Target, a bacterial Sel1 repeat family protein: MPTLIDAIDRLDAGDWDGAHDIAQDDDSKDGAWLHAHIHRVEGDQGNAAYWYSRAGRAPFTGTFEEERAEMRHAFTG

Starting antibody Fv, numbered sequentially along each chain: VH: QVQLVQSGAEVKKPGASVKVSCKASGYTFDHASLNWMRQAPGQGLEWMGWIIIVIGLTTYADKFQGRVTFTLDTSISTAYMELSRLRSDDTAVYYCAREEYKSGRKKVYWGQGTLVTVSS VL: DVVMTQSPLSLPVTLGQPASISCRSSQSLRTSGVYSLLHWYLQKPGQSPQLLIYLVSKRASGVPDRFSGSGSGTDFTLKISRVEAEDVGVYYCMQRLQDPYTFGQGTKLEIK

All structures and binding outcomes here were predicted by computation, and none was measured in an assay.

## Mutant 1

In a word, the prediction for light-chain Gly33Arg/Leu55Phe was neutral. Light-chain Phe55 kept the leucine's packing against target Trp16 and Glu42 and added Val41, while light-chain position 33 lost its backbone hydrogen bond to target Glu65. The effects may have cancelled, and neither mutation was kept.

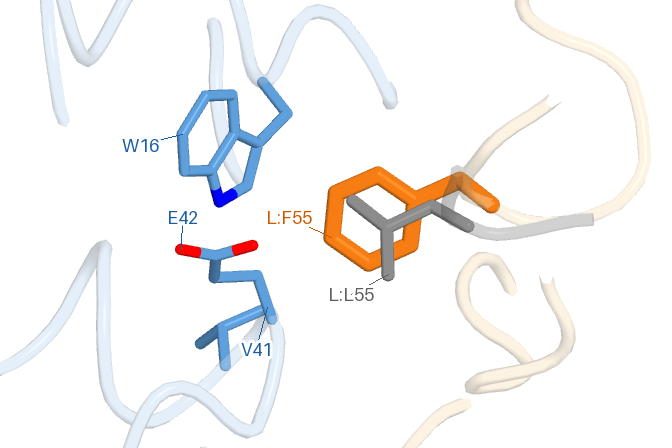
Light-chain Leu55Phe is shown with the old side chain gray, the new one orange, and target Trp16, Val41 and Glu42 blue. These views use one predicted model apiece and draw its polar contacts as dashes; the description keeps to bonds found in a majority of the models.

## Mutant 2

With heavy-chain Trp50Thr/Glu99His and light-chain Lys58Met, the predicted grip was far looser than that of the parent sequence, which was retained. No reliable pose emerged. Heavy-chain Trp50 had covered target Gln45 and Gly46, and light-chain Lys58 had hydrogen-bonded to the target Gly14 backbone, so lost bulk and a lost donor were plausible causes.

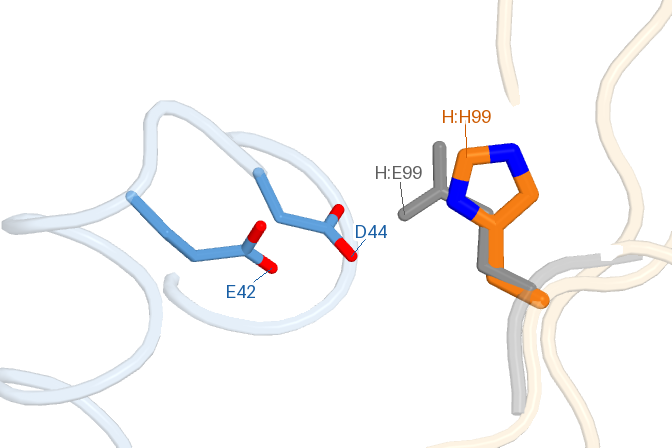
Heavy-chain Glu99His is laid onto the earlier pose beside target Glu42 and Asp44.

## Mutant 3

Heavy-chain Ala32Gly with light-chain Lys58Arg/Asp99Leu brought a predicted gain in complex formation and became the parent sequence. Light-chain Arg58 kept the contacts with target Gly14 and Trp16 and added a salt bridge to Asp17, a plausible benefit. Light-chain Leu99 replaced a hydrogen bond to target Gln45 with packing, while heavy-chain Gly32 only grazed the target.

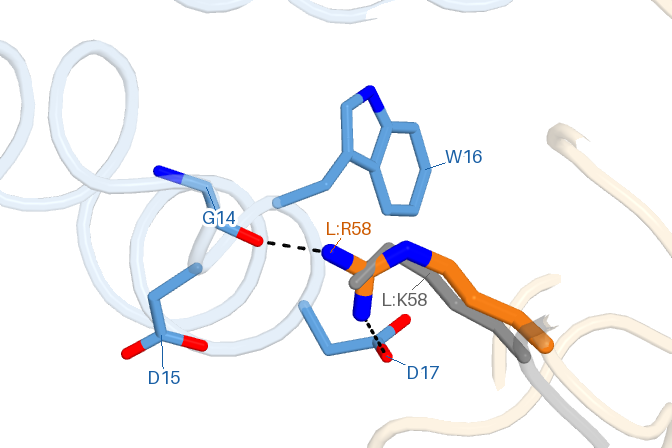
Light-chain Lys58Arg is shown with target Gly14, Trp16 and Asp17.

## Mutant 4

Heavy-chain Glu99Arg with light-chain Ser32Ile/Arg58Ala was expected to bind less strongly and was dropped. Heavy-chain Arg99 turned charge repulsion into salt bridges with target Glu42 and Asp44, and light-chain Ile32 extended its packing to target Val41, Phe64 and Arg68. Light-chain Ala58, however, lost all the arginine's contacts, which may have outweighed those additions.

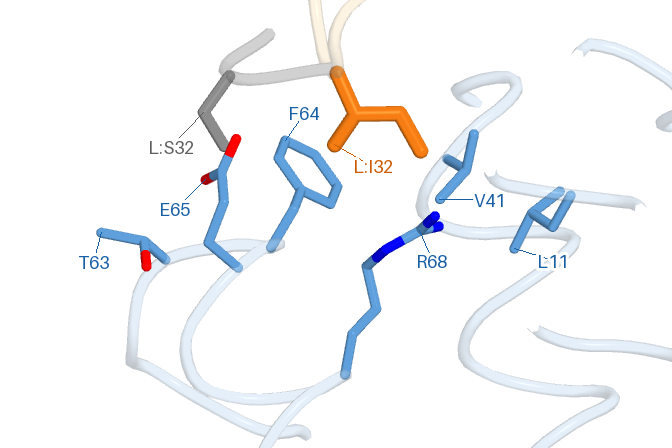
Light-chain Ser32Ile is shown with target Val41, Phe64, Glu65 and Arg68.

## Mutant 5

Put briefly, heavy-chain Val54Asn with light-chain Tyr35Leu/Leu97Ile was predicted to be far worse, and it was discarded. The complex could not be placed reliably. Light-chain Tyr35 seemed the likeliest loss: it had hydrogen-bonded to the target Leu11 backbone and lain against Leu11, Gly14, Trp16 and Val41, whereas the other replaced residues had made little contact.

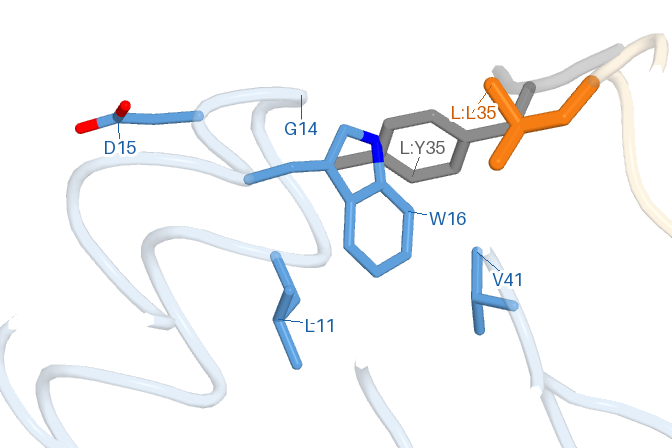
Light-chain Tyr35Leu is shown with target Leu11, Gly14, Trp16 and Val41.

## Mutant 6

Heavy-chain His31Val/Ile52Val with light-chain Val34Gly left the modelled grip about as tight as before and was not adopted. Heavy-chain Val31 reached target Trp51, while the shorter heavy-chain Val52 let go of target Ala49. Both still touched target Tyr50, perhaps explaining the tolerance.

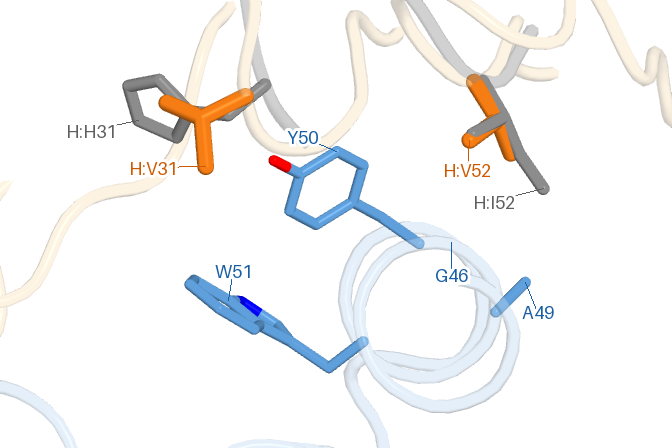
Heavy-chain His31Val/Ile52Val is shown with target Ala49, Tyr50 and Trp51.

## Mutant 7

For light-chain Thr31Phe/Leu99Thr, the computed consequence was a large loss of binding, so the parent sequence stood. The old side chains had rested on target Phe64 and Gln45, respectively. A phenyl ring may have crowded the first site, but there was no trustworthy pose to confirm this.

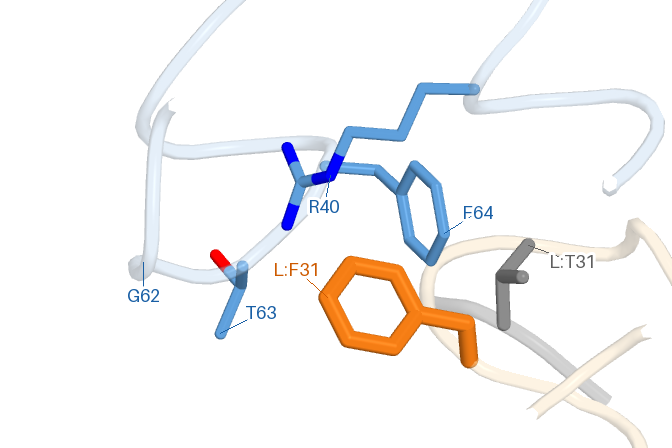
Light-chain Thr31Phe is laid onto the earlier pose near target Arg40 and Phe64.

## Mutant 8

Heavy-chain Ser33Arg/Lys106Gly with light-chain Leu55Phe was predicted to bind far less strongly and was rejected. It gave no dependable pose. Leu55Phe had been tolerated in mutant 1, which cast suspicion on the heavy chain. There, Arg33 may not have fitted against target Gly46 and Asn47, and Gly106 could not keep the salt bridge to target Glu42.

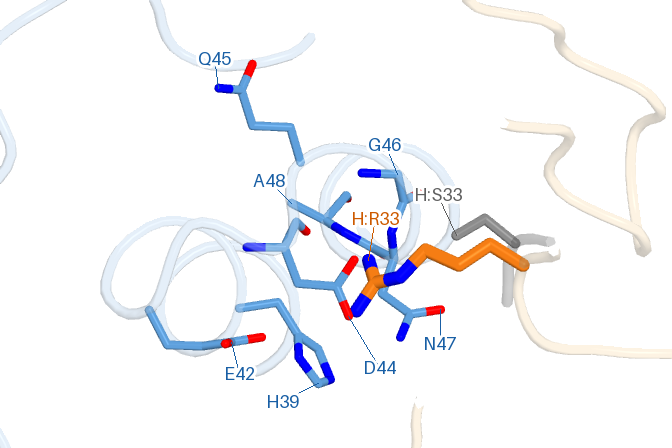
Heavy-chain Ser33Arg is laid onto the earlier pose near target Gly46 and Asn47.

## Mutant 9

The one-word prediction for heavy-chain Trp50Gln with light-chain Arg96Gln/Tyr101Thr was worse, and the parent sequence stayed. Heavy-chain Gln50 and light-chain Thr101 lost the aromatic packing on target Gln45, and the tyrosine's hydrogen bonds to the target Gly43 and Gln45 backbone vanished. Light-chain Gln96 gave up a salt bridge to target Glu42. Uncovering this stretch of the target probably did the damage.

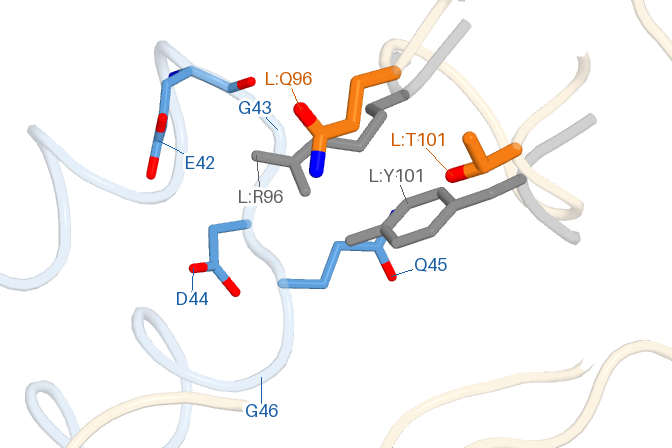
Light-chain Arg96Gln/Tyr101Thr is shown with target Glu42 through Gly46.

## Mutant 10

Heavy-chain Ile52Val with light-chain Thr31Asn/Gly33Asp tightened the predicted grip and was carried forward. Light-chain Asn31 stayed against target Phe64 and added a hydrogen bond to the Val41 backbone, a job well suited to an amide. Heavy-chain Val52 traded target Ala49 for Gly46, and light-chain Asp33 made no stable contact. Since Ile52Val had also appeared in neutral mutant 6, the light-chain mutations seemed the likelier contributors.

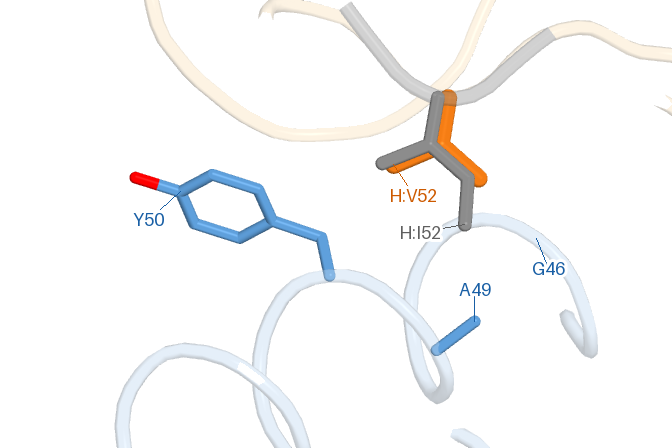
Heavy-chain Ile52Val is shown with target Gly46, Ala49 and Tyr50.

## Mutant 11

Heavy-chain Asp30Thr/Val54Asn yielded a computed gain in binding and became the parent sequence. Heavy-chain Asn54 met target Tyr50, which the valine had not steadily touched, although heavy-chain position 30 lost its backbone hydrogen bond to that tyrosine. The new packing may have helped, as may an added hydrogen bond from heavy-chain Ser33 to target Asn47.

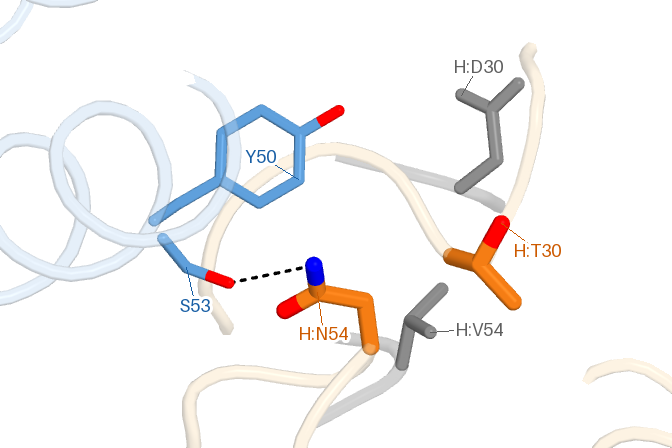
Heavy-chain Asp30Thr/Val54Asn is shown with target Tyr50 and Ser53.

## Mutant 12

Heavy-chain His31Glu with light-chain Arg96Leu/Leu97Ile was expected to bind more strongly and was kept. Heavy-chain Glu31 still lay against target Tyr50. Light-chain Leu96 stayed on target Gly43 but lost the hydrogen bond there and the salt bridge to Asp44, and light-chain Ile97 made no lasting contact. These contacts did not explain the gain.

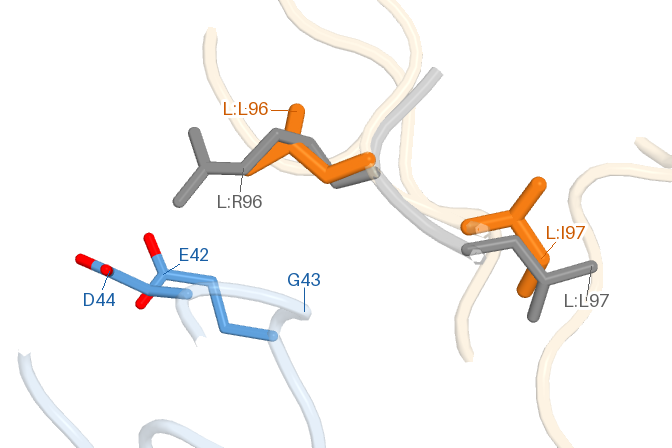
Light-chain Arg96Leu/Leu97Ile is shown with target Glu42, Gly43 and Asp44.

## Mutant 13

In short, light-chain Leu37Tyr/Leu55Val was predicted to be much worse, and it was dropped. Light-chain Tyr37 gained a hydrogen bond to the target Val41 backbone, but light-chain Asn31 and Tyr35 lost theirs to target Val41 and Leu11. Light-chain Val55 no longer reached target Glu42. The larger ring may have displaced well-placed neighbours.

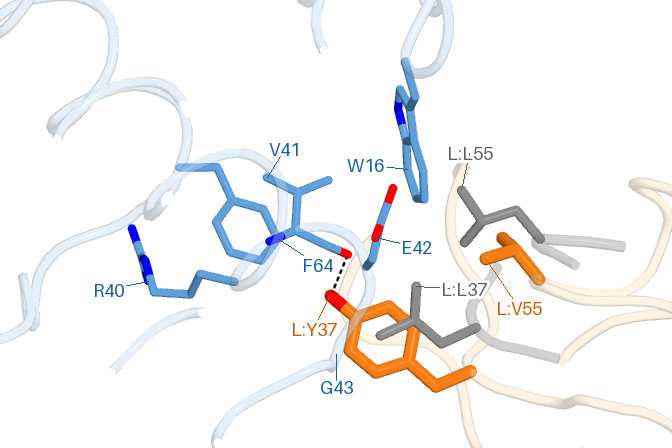
Light-chain Leu37Tyr/Leu55Val is shown with target Trp16, Val41, Glu42 and Gly43.

## Mutant 14

Heavy-chain Ser33Thr/Glu99Asn/Arg105Asn loosened the modelled grip and was not kept. In the heavy chain, Thr33 hydrogen-bonded to target Gly46 instead of Asn47, and Asn99 replaced repulsion with a hydrogen bond to target Asp44. However, heavy-chain Asn105 lost the salt bridge to target Asp17, and heavy-chain Tyr101 slipped off target Trp16, which may have cost more.

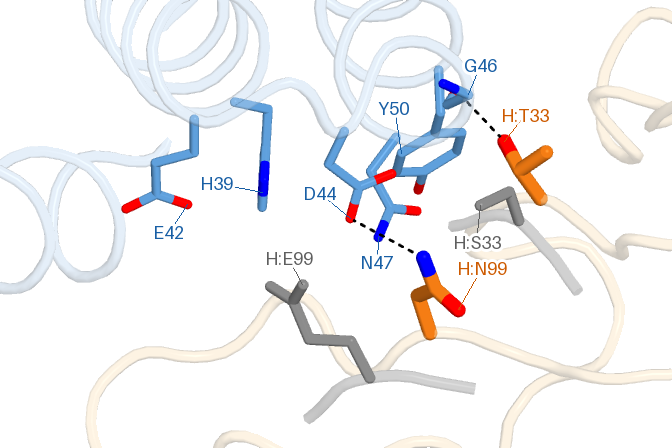
Heavy-chain Ser33Thr/Glu99Asn is shown with target Asp44, Gly46 and Asn47.

## Mutant 15

Heavy-chain Ser33Ala/Ile55Asn with light-chain Val34Gly made no real difference to predicted complex formation, leaving the parent sequence unchanged. Heavy-chain Ala33 lost the hydroxyl's hydrogen bond to target Asn47 but kept the backbone one, suggesting that small size mattered more here. Heavy-chain Asn55 exchanged packing on target Ser53 for a hydrogen bond, and light-chain Gly34 shed only glancing contacts.

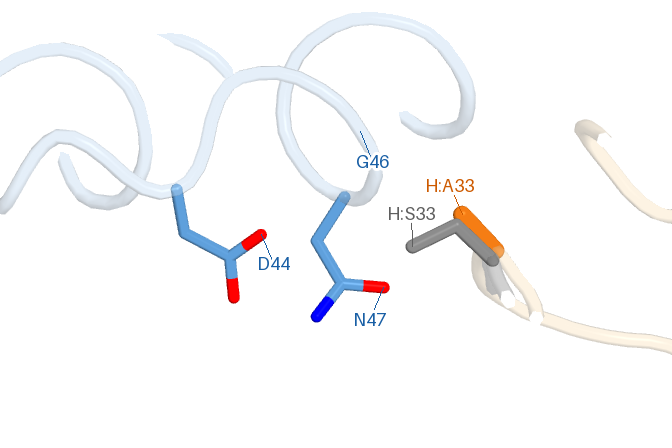
Heavy-chain Ser33Ala is shown with target Asp44, Gly46 and Asn47.

## Mutant 16

Heavy-chain Tyr101Trp/Gly104Tyr with light-chain Leu37Ile was predicted to bind less strongly and was set aside. Heavy-chain Trp101 left target Trp16, Asp17 and His20 for His39, Asn47 and Trp51, while heavy-chain Tyr104 took over part of the vacated patch. Light-chain Ile37 added packing on target Gly43. The heavy-chain loop apparently sat less favorably, with its Arg105 no longer paired with target Asp17.

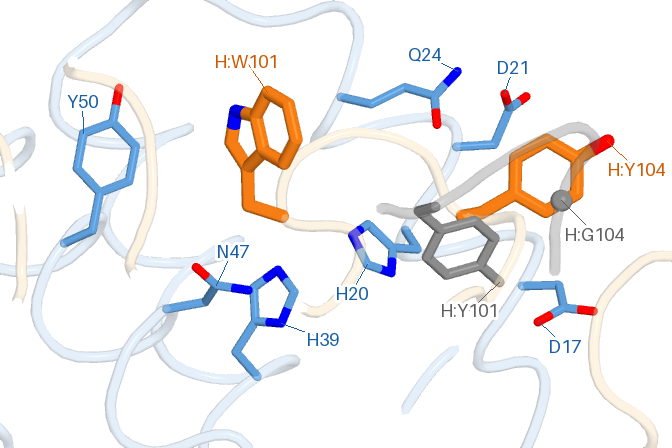
Heavy-chain Tyr101Trp/Gly104Tyr is shown near target Asp17, His20, His39 and Asn47, with the old binder laid onto the new pose.

## Mutant 17

The computed verdict on heavy-chain Glu31Ile with light-chain Asn31Leu/Tyr54Lys was far worse, and it was discarded. Light-chain Lys54 formed salt bridges with target Asp17 and Glu42 but lost the ring's packing on Trp16. Light-chain Leu31 lost the hydrogen bond to target Val41, while heavy-chain Ile31 stayed on target Tyr50. Charge pairing apparently could not make up for the losses.

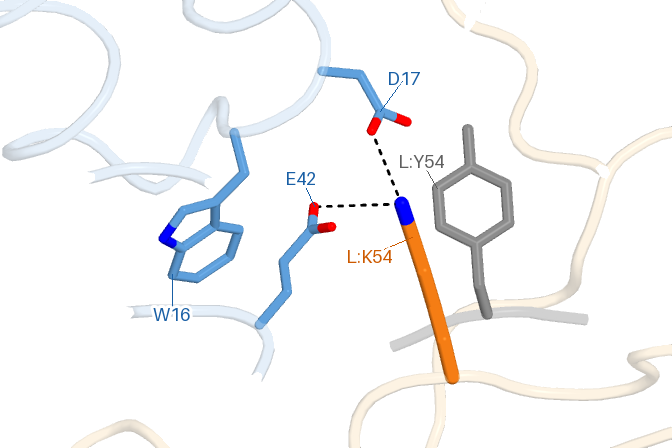
Light-chain Tyr54Lys is shown with target Trp16, Asp17 and Glu42.

## Final design

The best design was mutant 12, which also carried the mutations of mutants 3, 10 and 11 and was predicted to bind far better than the start.

Final sequence: VH: QVQLVQSGAEVKKPGASVKVSCKASGYTFTEGSLNWMRQAPGQGLEWMGWIVINIGLTTYADKFQGRVTFTLDTSISTAYMELSRLRSDDTAVYYCAREEYKSGRKKVYWGQGTLVTVSS VL: DVVMTQSPLSLPVTLGQPASISCRSSQSLRNSDVYSLLHWYLQKPGQSPQLLIYLVSRRASGVPDRFSGSGSGTDFTLKISRVEAEDVGVYYCMQLIQLPYTFGQGTKLEIK

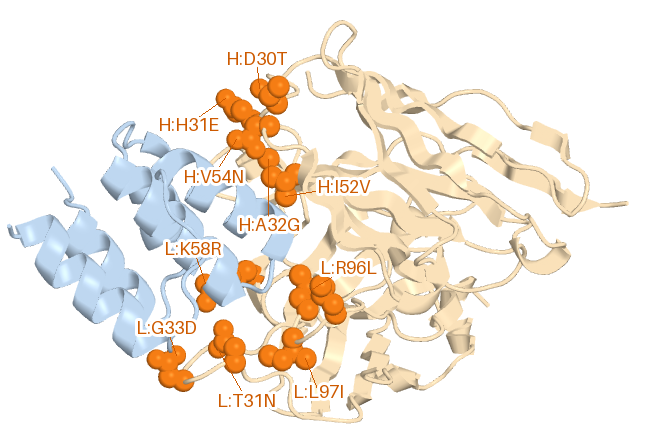
The final complex is shown with the target pale blue, the binder pale orange and side chains that differ from the start as orange spheres.

## What the predictions favored

Because mutations always came in groups, these preferences remained inferences. Around target Trp16 and Asp17, the predictions favored tyrosines, which both pack and hydrogen-bond, at light-chain 35 and 54 and heavy-chain 101. Basic side chains complemented the acidic surface: light-chain Arg58 and heavy-chain Arg105 paired with target Asp17, and heavy-chain Lys106 with target Glu42.

Along target Val41 to Asn47, they favored an amide at light-chain 31, leucines at light-chain 37, 55, 96 and 99, aromatic rings at heavy-chain 50 and light-chain 101, and a small residue at heavy-chain 33. The binder positions around target Tyr50 accepted more variety.

The changes to avoid were stripping out those aromatic or basic residues and adding bulk at light-chain 31 or 37 or heavy-chain 33. New salt bridges were no guarantee of better predicted binding. Even heavy-chain Glu99, awkwardly close to target Glu42 and Asp44, was replaced only in mutants that fared worse.